Designing a minibinder for a Halogranum HTH dtxR-type protein

The target is an HTH dtxR-type domain-containing protein from Halogranum, possibly a single domain of it.

Target sequence: MTPKVEDCLKAIYYLQDGDIPAASSGIASAIGVKPPTVTTMLQRMDDDGLVHYESYQGARLTERGEKGALKVLRNHRLLELFLTEELGYDWAEVHDEADVLEHHLSETLVKRIEVLLGSPAVDPHGEPIPTAASKFENARHSSR

Starting binder: INVEGYSPERKAFLFRVASELLAVVERWLADNAAAGNEGTRNFEKMRALRVRDNLLRYLARGGDPRIAERVMRALQ

Computed backbone of the complex, before any changes:
Amino acid sequence: MTPKVEDCLKAIYYLQDGDIPAASSGIASAIGVKPPTVTTMLQRMDDDGLVHYESYQGARLTERGEKGALKVLRNHRLLELFLTEELGYDWAEVHDEADVLEHHLSETLVKRIEVLLGSPAVDPHGEPIPTAASKFENARHSSR
Amino acid sequence: INVEGYSPERKAFLFRVASELLAVVERWLADNAAAGNEGTRNFEKMRALRVRDNLLRYLARGGDPRIAERVMRALQ
């Protein structure tokens, strides 16, 4: 997946609301691309099985698309923790720095960061950090 | 960003992680050196440069004098 596709998956993950699709205009705004570009991206992502896209309703993540979004979110949250805890970044600034690099981490580097941090289960905001193996363990203990 | 109190093993592991992340950042900067001068890309480059500089500063505090000299020049 390209960084732009990953940004799009992450945007849809945040913008969709249960069964309510993320509107194409909201996605375009969130990832900083023009409307014709986002339409082309969403059509390709639909063909690849990452989203369900309809021009009048917008896009929703498939199960495969959700796994992709959660992988990027895991990279983002682990990188934020590393930057703040080990490099002393201010929480107010760390989001933008993590956004640049989250797409470029190898699985090996992400695993090393996780081990270094003590395999954290939650980010500083109390949100769960997605696991590399999926949410299977969390789904059994959490009903949401 | 103090490594005082870390075991030698944890310091070495931190150094490895920081070095690997630095390589990622430097590769990104190289790949985007010719990408230009517009909008969102410029902000991304500025963020990447800041991460690079902080990683270099962090690695210099790990006590390698060869890295410390390179850091002083790079931050100029």
């Amino acid at each position: 997946m390209t960084p732009k596709v990953e940004d799009c998956l992450k945007a849809i993950y945040y913008l969709q609301d249960g069964d309510i699709p993320a509107a194409s205009s909201g996605i375009a705004s969130a990832i900083g691309v023009k409307p014709p570009t986002v339409t082309t991206m969403l059509q390709r992502m639909d063909d690849d099985g990452l989203v369900h896209y309809e021009s009048y309703q917008g896009a929703r993540l498939t199960e495969r698309g959700e796994k992709g979004a959660l992988k990027v979110l895991r990279n983002h949250r682990l990188l934020e923790l590393f930057l703040t805890e080990e490099l002393g970044y201010d929480w107010a600034e760390v989001h933008d720095e993590a956004d640049v690099l989250e797409h470029h981490l190898s699985e090996t580097l992400v695993k090393r960061i996780e081990v270094l941090l003590g395999s954290p289960a939650v980010d500083p905001h109390g949100e769960p950090i997605p696991t590399a193996a999926s949410k299977f363990e969390n789904a059994r203990h959490s009903s949401r | 960003i103090n490594v005082e109190g870390y075991s030698p093993e944890r310091k070495a592991f931190l150094f490895r992680v920081a070095s690997e992340l630095l390589a990622v950042v430097e590769r990104w900067l190289a790949d985007n050196a010719a990408a230009g001068n517009e909008g969102t890309r410029n902000f991304e480059k500025m963020r990447a440069l800041r991460v690079r500089d902080n990683l270099l500063r962090y690695l210099a505090r790990g006590g390698d004098p060869r890295i410390a000299e390179r850091v002083m020049r790079a931050l100029q």

Nothing here rests on a binding measurement: every structure and outcome is a prediction.

Mutant 1. What happens with L to V at position 14 and Y to E at position 58? The binder's L14 rests against the target's E86 and L116, and its Y58 against target L87. Prediction: The mutant is a poorer predicted binder, so the starting design remains the parent. Both new residues keep the same partners, but binder R50 loses its salt bridge to target E93. Smaller side chains may cover the surface less well, though the two substitutions cannot be judged separately.

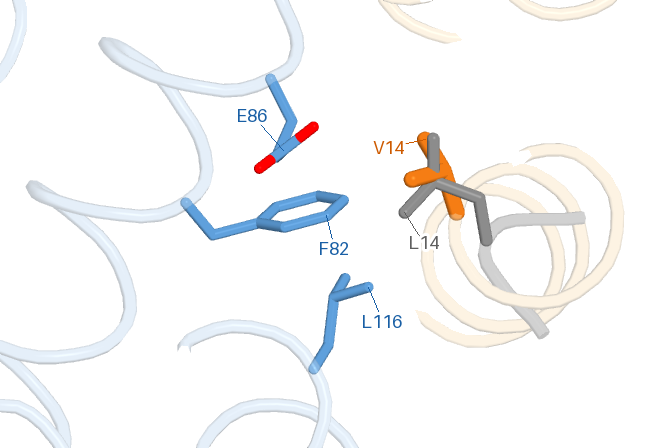
L to V at position 14 near target F82, E86 and L116, with the old side chain gray, the new one orange and target residues blue. Dashes in these pictures mark polar contacts in a single prediction; the description keeps to bonds found in a majority of the models.

Mutant 2. What does F to Y at position 43 do? F43 has no lasting contact with the target. Prediction: Predicted binding is essentially unchanged, and the parent stays. Y43 hydrogen-bonds to target D96, while binder R47 gives up its salt bridge to that residue. One polar interaction seems to have been traded for another.

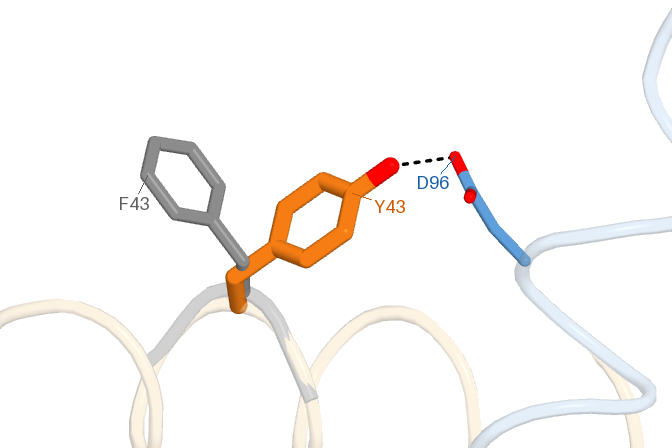
F to Y at position 43, with target D96.

Mutant 3. How about L to F at position 14 with L to E at position 21? L14 touches target E86 and L116, and L21, on the same second helix, meets target L79 and F82. Prediction: The pair is predicted to impair binding severely and is dropped. No reliable bound arrangement emerges. A carboxylate would be costly to bury against leucine and phenylalanine, although the bulkier F14 may contribute too.

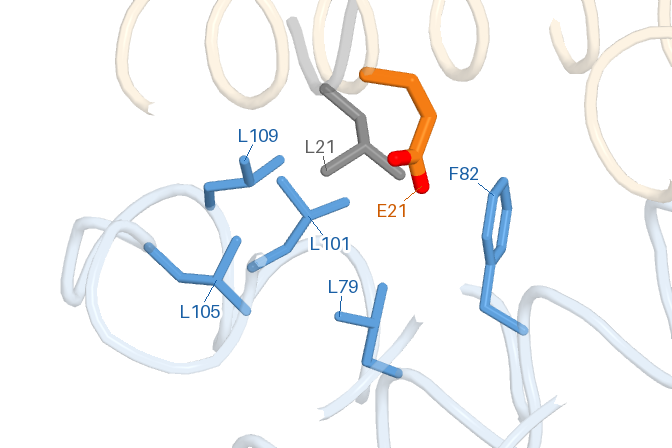
L to E at position 21, overlaid on the parent's pose, with target L79, F82, L101, L105 and L109.

Mutant 4. What follows from E to Q at position 20 and L to I at position 21? E20 lies along target L109 and forms a salt bridge with target R112, while L21 touches L79 and F82. Prediction: The predicted effect is negative, so neither is kept. Q20 holds R112 by a hydrogen bond instead. I21 retains F82 but exchanges L79 for target L109 and I113, and binder V17 loses touch with F82. Isoleucine branches closer to the backbone and may fit differently, but the lost charge is also a candidate.

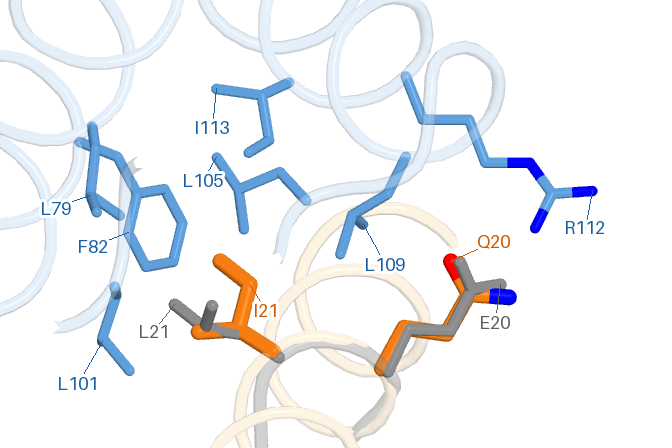
L to I at position 21 and E to Q at position 20, with target residues including L79, F82, L109, R112 and I113.

Mutant 5. What is the effect of A to V at position 48? A48, on the binder's third helix, only grazes target V100. Prediction: This is a better predicted binder, and it becomes the parent. V48 sits against both V100 and L101 of the target. Its extra methyl groups probably fill nonpolar space that alanine leaves open.

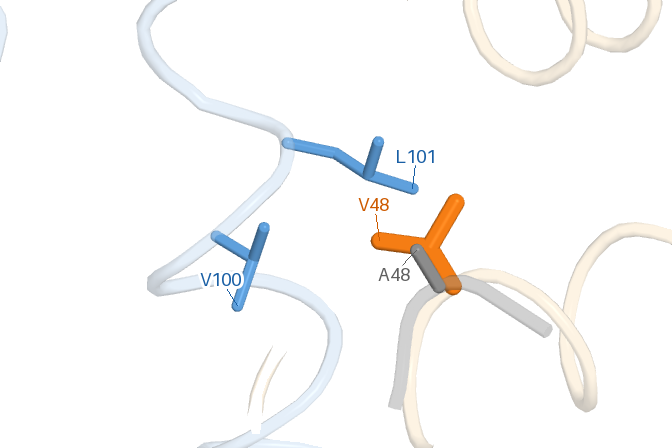
A to V at position 48, with target V100 and L101.

Mutant 6. What about L to S at position 14 and L to V at position 49? In this parent, L14 touches target F82, E86 and L116, while L49 makes no regular target contact. Prediction: The substitutions are predicted to improve binding, and both are carried forward. S14 hydrogen-bonds to E86 and still touches L116, while V49 stays out of the interface. Nearby, binder R10 settles against L116, and binder Y6 loses its hydrogen bond to E86. A small hydroxyl plausibly suits the acidic neighbor, but serine is never tested alone.

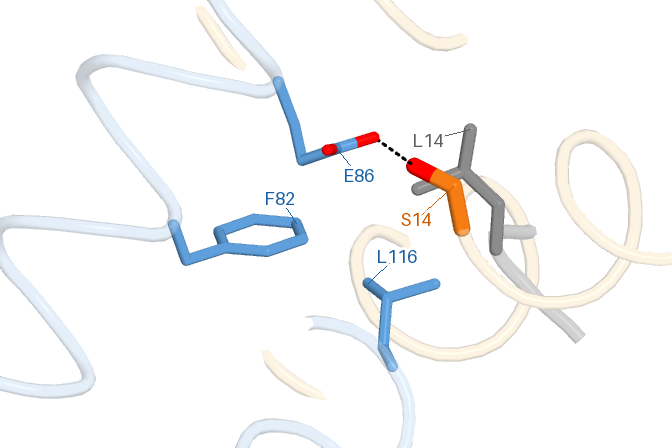
L to S at position 14, with target F82, E86 and L116.

Mutant 7. How does the binder respond to L to N at position 21 and L to F at position 55? L21 contacts target L79 and F82, and L55 contacts target L87. Prediction: A much poorer predicted binder results, and the parent is retained. The complex cannot be modelled with confidence. Asparagine puts a polar amide against nonpolar residues and phenylalanine adds bulk, so either could be at fault.

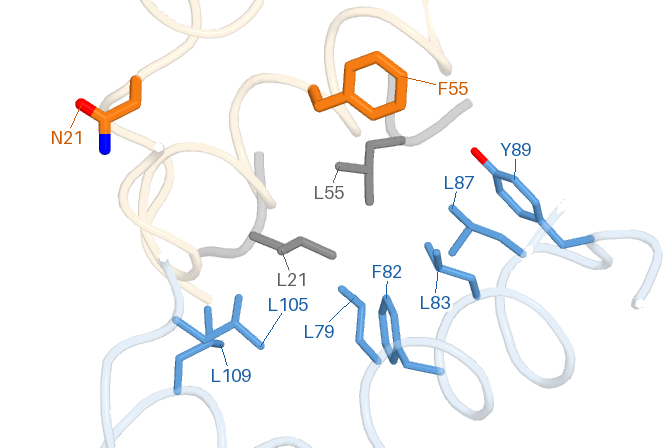
L to N at position 21 and L to F at position 55, overlaid on the parent's pose, with target residues including L79, F82, L87 and Y89.

Mutant 8. What comes of E to R at position 20 with L to F at position 21? E20 pairs with target R112 and touches L109, while L21 rests on L79 and F82. Prediction: The predicted effect is negative, and the mutant is set aside. F21 extends its reach to target L101, L105 and L109, but R20 places a positive charge beside R112. Repulsion may outweigh the added contact, or the ring may crowd the site.

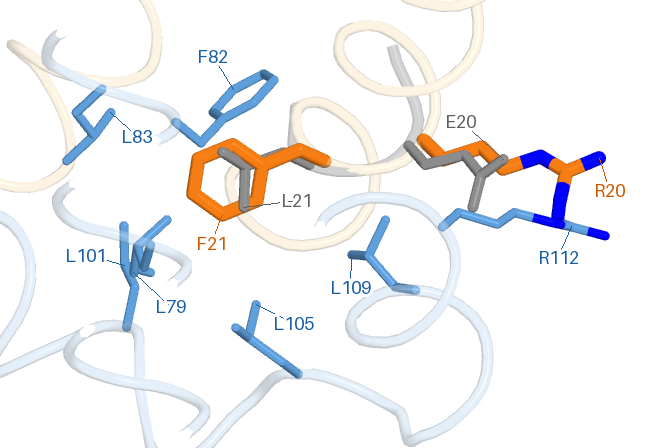
L to F at position 21 and E to R at position 20, with target residues including L79, F82, L101, L105, L109 and R112.

Mutant 9. What happens with F to M at position 13 and R to V at position 47? F13 covers target R112, V115 and L116, and R47 lies against target D96. Prediction: There is no clear change in predicted binding, so the parent stands. M13 keeps only L116, whereas V47 touches target D96, E97 and V100. A loss at one site may offset a gain at the other, or both may matter little.

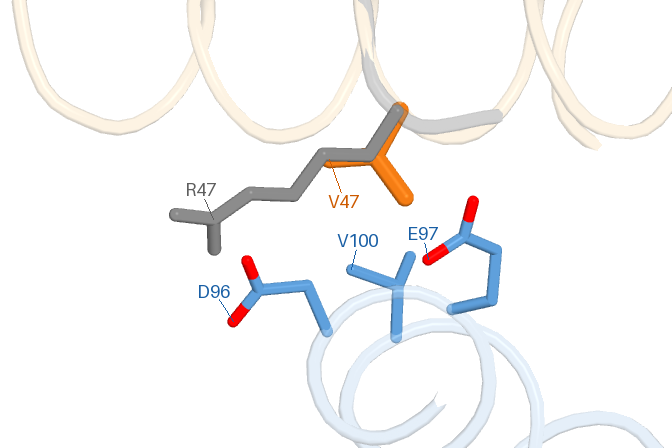
R to V at position 47, with target D96, E97 and V100.

Mutant 10. What does L to K at position 55 do? L55, on the third helix, leans on target L87. Prediction: Lysine is predicted to impair binding sharply and is discarded. The binder no longer finds a dependable placement on the target. The likely cause is a charged group replacing a nonpolar contact between two leucines.

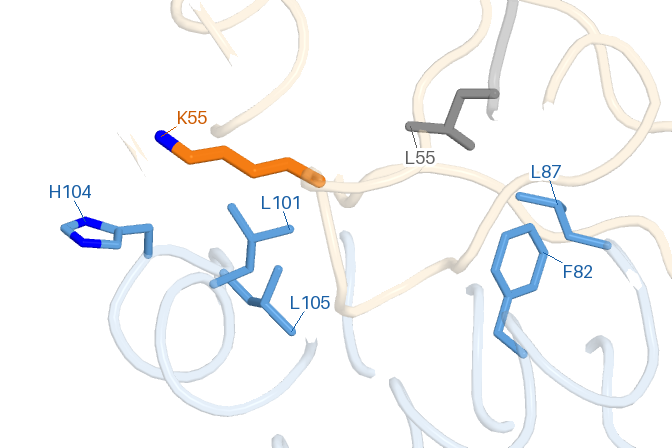
L to K at position 55, overlaid on the parent's pose, with target residues including F82 and L87.

Mutant 11. How about R to Q at position 50? R50 lies against target E97 and forms a salt bridge with it. Prediction: The predicted effect is neutral, and R50 stays. Q50 merely brushes target Y89 and E97. The salt bridge apparently adds little, as is common for ion pairs that compete with water.

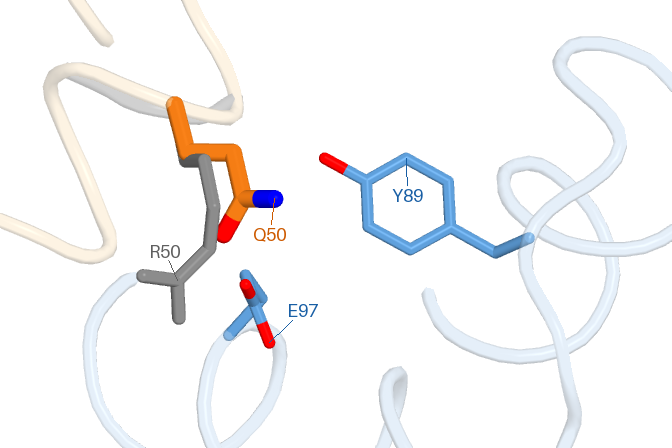
R to Q at position 50, with target Y89 and E97.

Mutant 12. What follows from V to H at position 24 and R to L at position 50? V24 touches target H104, and R50 pairs with target E97. Prediction: The mutant is a poorer predicted binder and is not adopted. H24 leaves H104 for target L105 and L109 and hydrogen-bonds to target S106, while L50 hardly reaches Y89. Since mutant 11 tolerates losing the salt bridge, suspicion falls on the larger, more polar histidine, though L50 is not cleared.

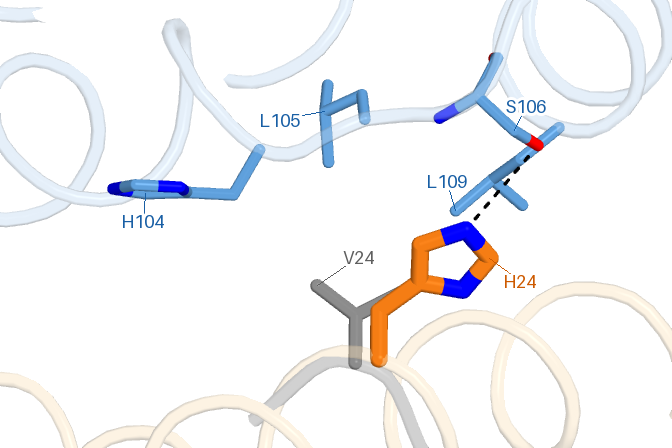
V to H at position 24, with target H104, L105, S106 and L109.

Mutant 13. What is the effect of L to N at position 21 alone? The parent's leucine meets target L79 and F82. Prediction: The predicted effect is strongly negative, and L21 stays. No trustworthy complex is obtained, so this substitution would suffice to explain mutant 7. Asparagine is close to leucine in size, which suggests that its polarity is the problem.

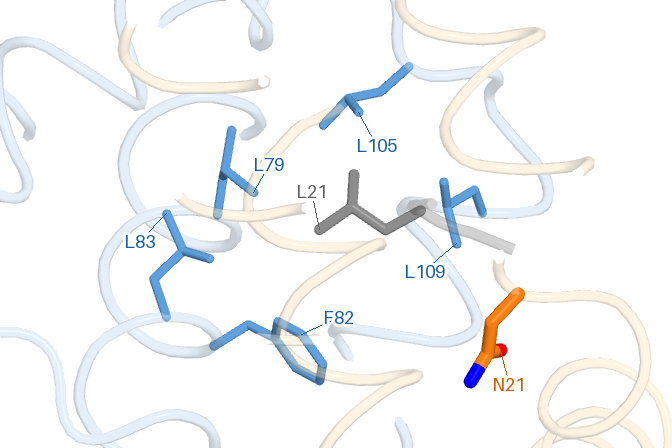
L to N at position 21, overlaid on the parent's pose, with target L79, F82, L83, L105 and L109.

Mutant 14. What about V to R at position 48? V48 sits against target V100 and L101. Prediction: Arginine makes a far poorer predicted binder, so valine is kept. R48 still touches V100 and hydrogen-bonds to target H104, but loses L101. Farther away, binder F13, S14 and V17 also lose contacts. A long, charged side chain probably disturbs the seating of the binder at a site suited to a compact nonpolar one.

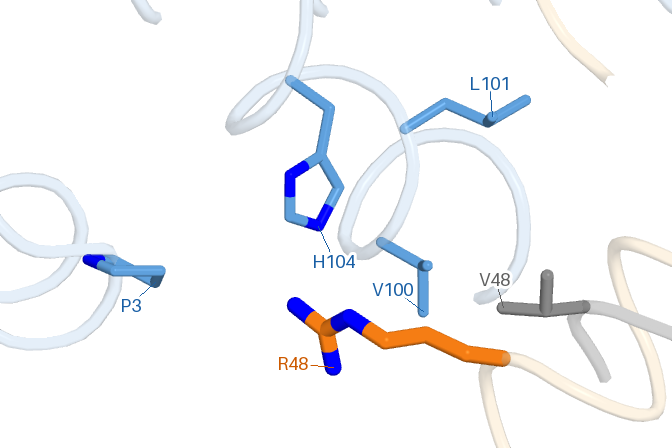
V to R at position 48, with target P3, V100, L101 and H104.

Mutant 15. How does the binder respond to E to Y at position 4 and L to H at position 21? E4 has no persistent target contact, while L21 touches L79 and F82. Prediction: The pair is predicted to impair binding greatly and goes no further. The binder's placement becomes uncertain. H21 is the likelier cause, in line with the other polar residues tried there, although Y4 is not tested separately.

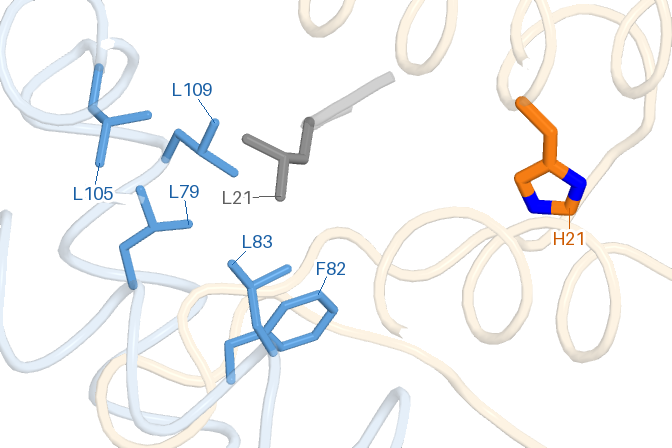
L to H at position 21, overlaid on the parent's pose, with target L79, F82, L83, L105 and L109.

Mutant 16. What comes of N to Q at position 2 with A to I at position 18? N2 does not consistently touch the target, and A18 just skims target F82. Prediction: The predicted effect is large and negative, leaving the parent in place. Q2 remains uninvolved. I18 presses against F82, but binder S14 loses its hydrogen bond to E86 and L21 loses L79. Isoleucine may act as a wedge that lifts its neighbors off the target.

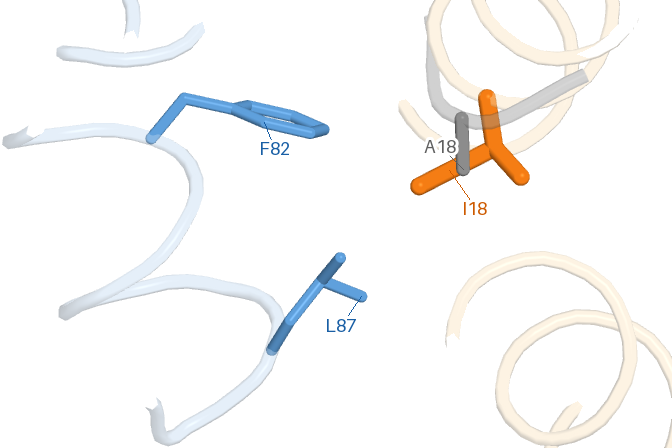
A to I at position 18, with target F82 and L87.

Mutant 17. What does E to M at position 20 do? E20 touches target L109 and R112, forming a salt bridge with the latter. Prediction: Predicted binding stays about level, and E20 is retained. M20 touches both residues without the charge pair. The salt bridge therefore looks dispensable, which makes I21 the more likely source of the decline in mutant 4.

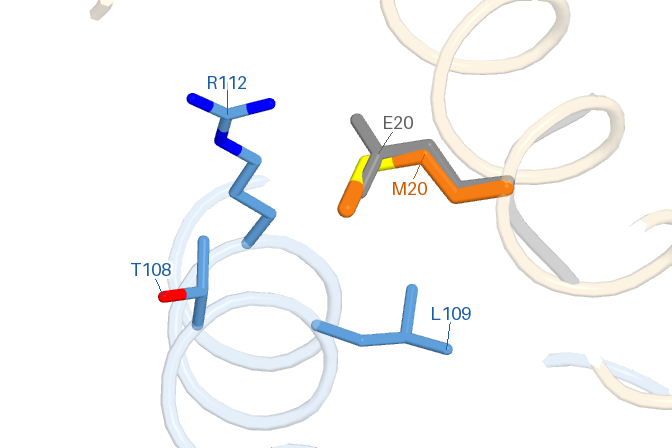
E to M at position 20, with target T108, L109 and R112.

Mutant 18. What happens with R to L at position 47 and A to E at position 74? R47 rests on target D96 without a salt bridge in this parent, and A74, on the fourth helix, has no stable target contact. Prediction: The result is a better predicted binder, and both substitutions are kept. L47 lies against target D96 and E97, perhaps along their carbon stems, while E74 stays out of the interface. The contacts do not settle the cause: V47 has similar partners in mutant 9, which shows no net gain, and E74 could act indirectly.

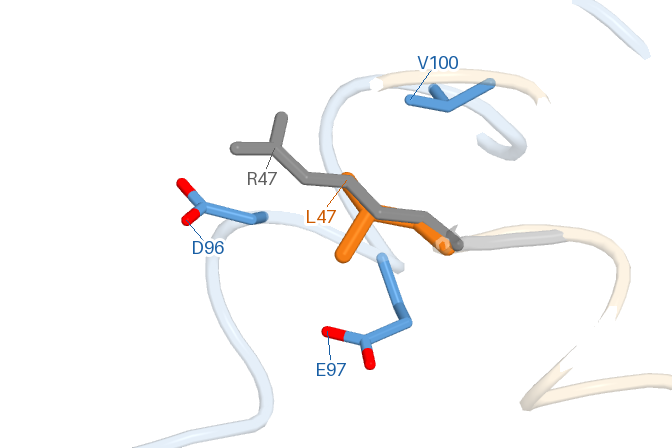
R to L at position 47, with target D96, E97 and V100.

Mutant 18 is the best design overall, a far better predicted binder than the start, with a confidently modelled interface. It carries S14, L47, V48, V49 and E74.

Final binder: INVEGYSPERKAFSFRVASELLAVVERWLADNAAAGNEGTRNFEKMLVVRVRDNLLRYLARGGDPRIAERVMRELQ

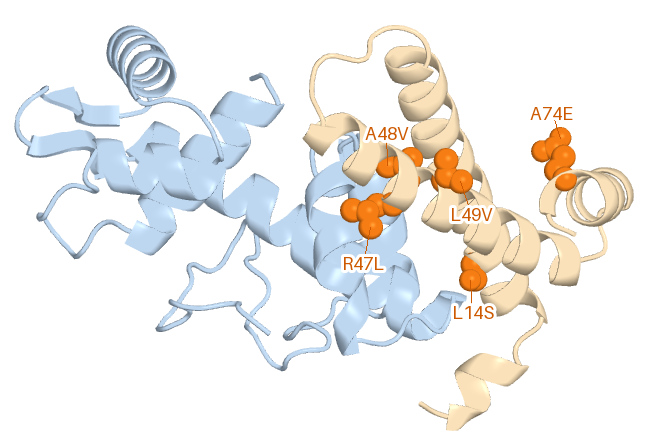
The final complex, with the target pale blue, the binder pale orange and side chains that differ from the start as orange spheres.

What does this target want from a binder? The predictions favor a well-fitted nonpolar core on the second and third helices. That means leucine at binder position 21 against target L79 and F82, leucine at 55 against target L87, and valine at 48 against target V100 and L101. Binder F13, V17, V24, V25, W28, V51 and Y58 extend this surface, though none is tested alone.

Around the core, the predictions favor serine at 14, joining binder R10 at target E86, and leucine at 47 beside target D96 and E97, each supported only as part of a pair. The salt bridges from binder E20 and R50 can each be given up at little predicted cost.

Above all, the predictions argue against polar or charged residues at 21 and long, positively charged ones at 48 and 55. More tentatively, they disfavor bulk at 18, histidine at 24 and a positive charge at 20 facing target R112.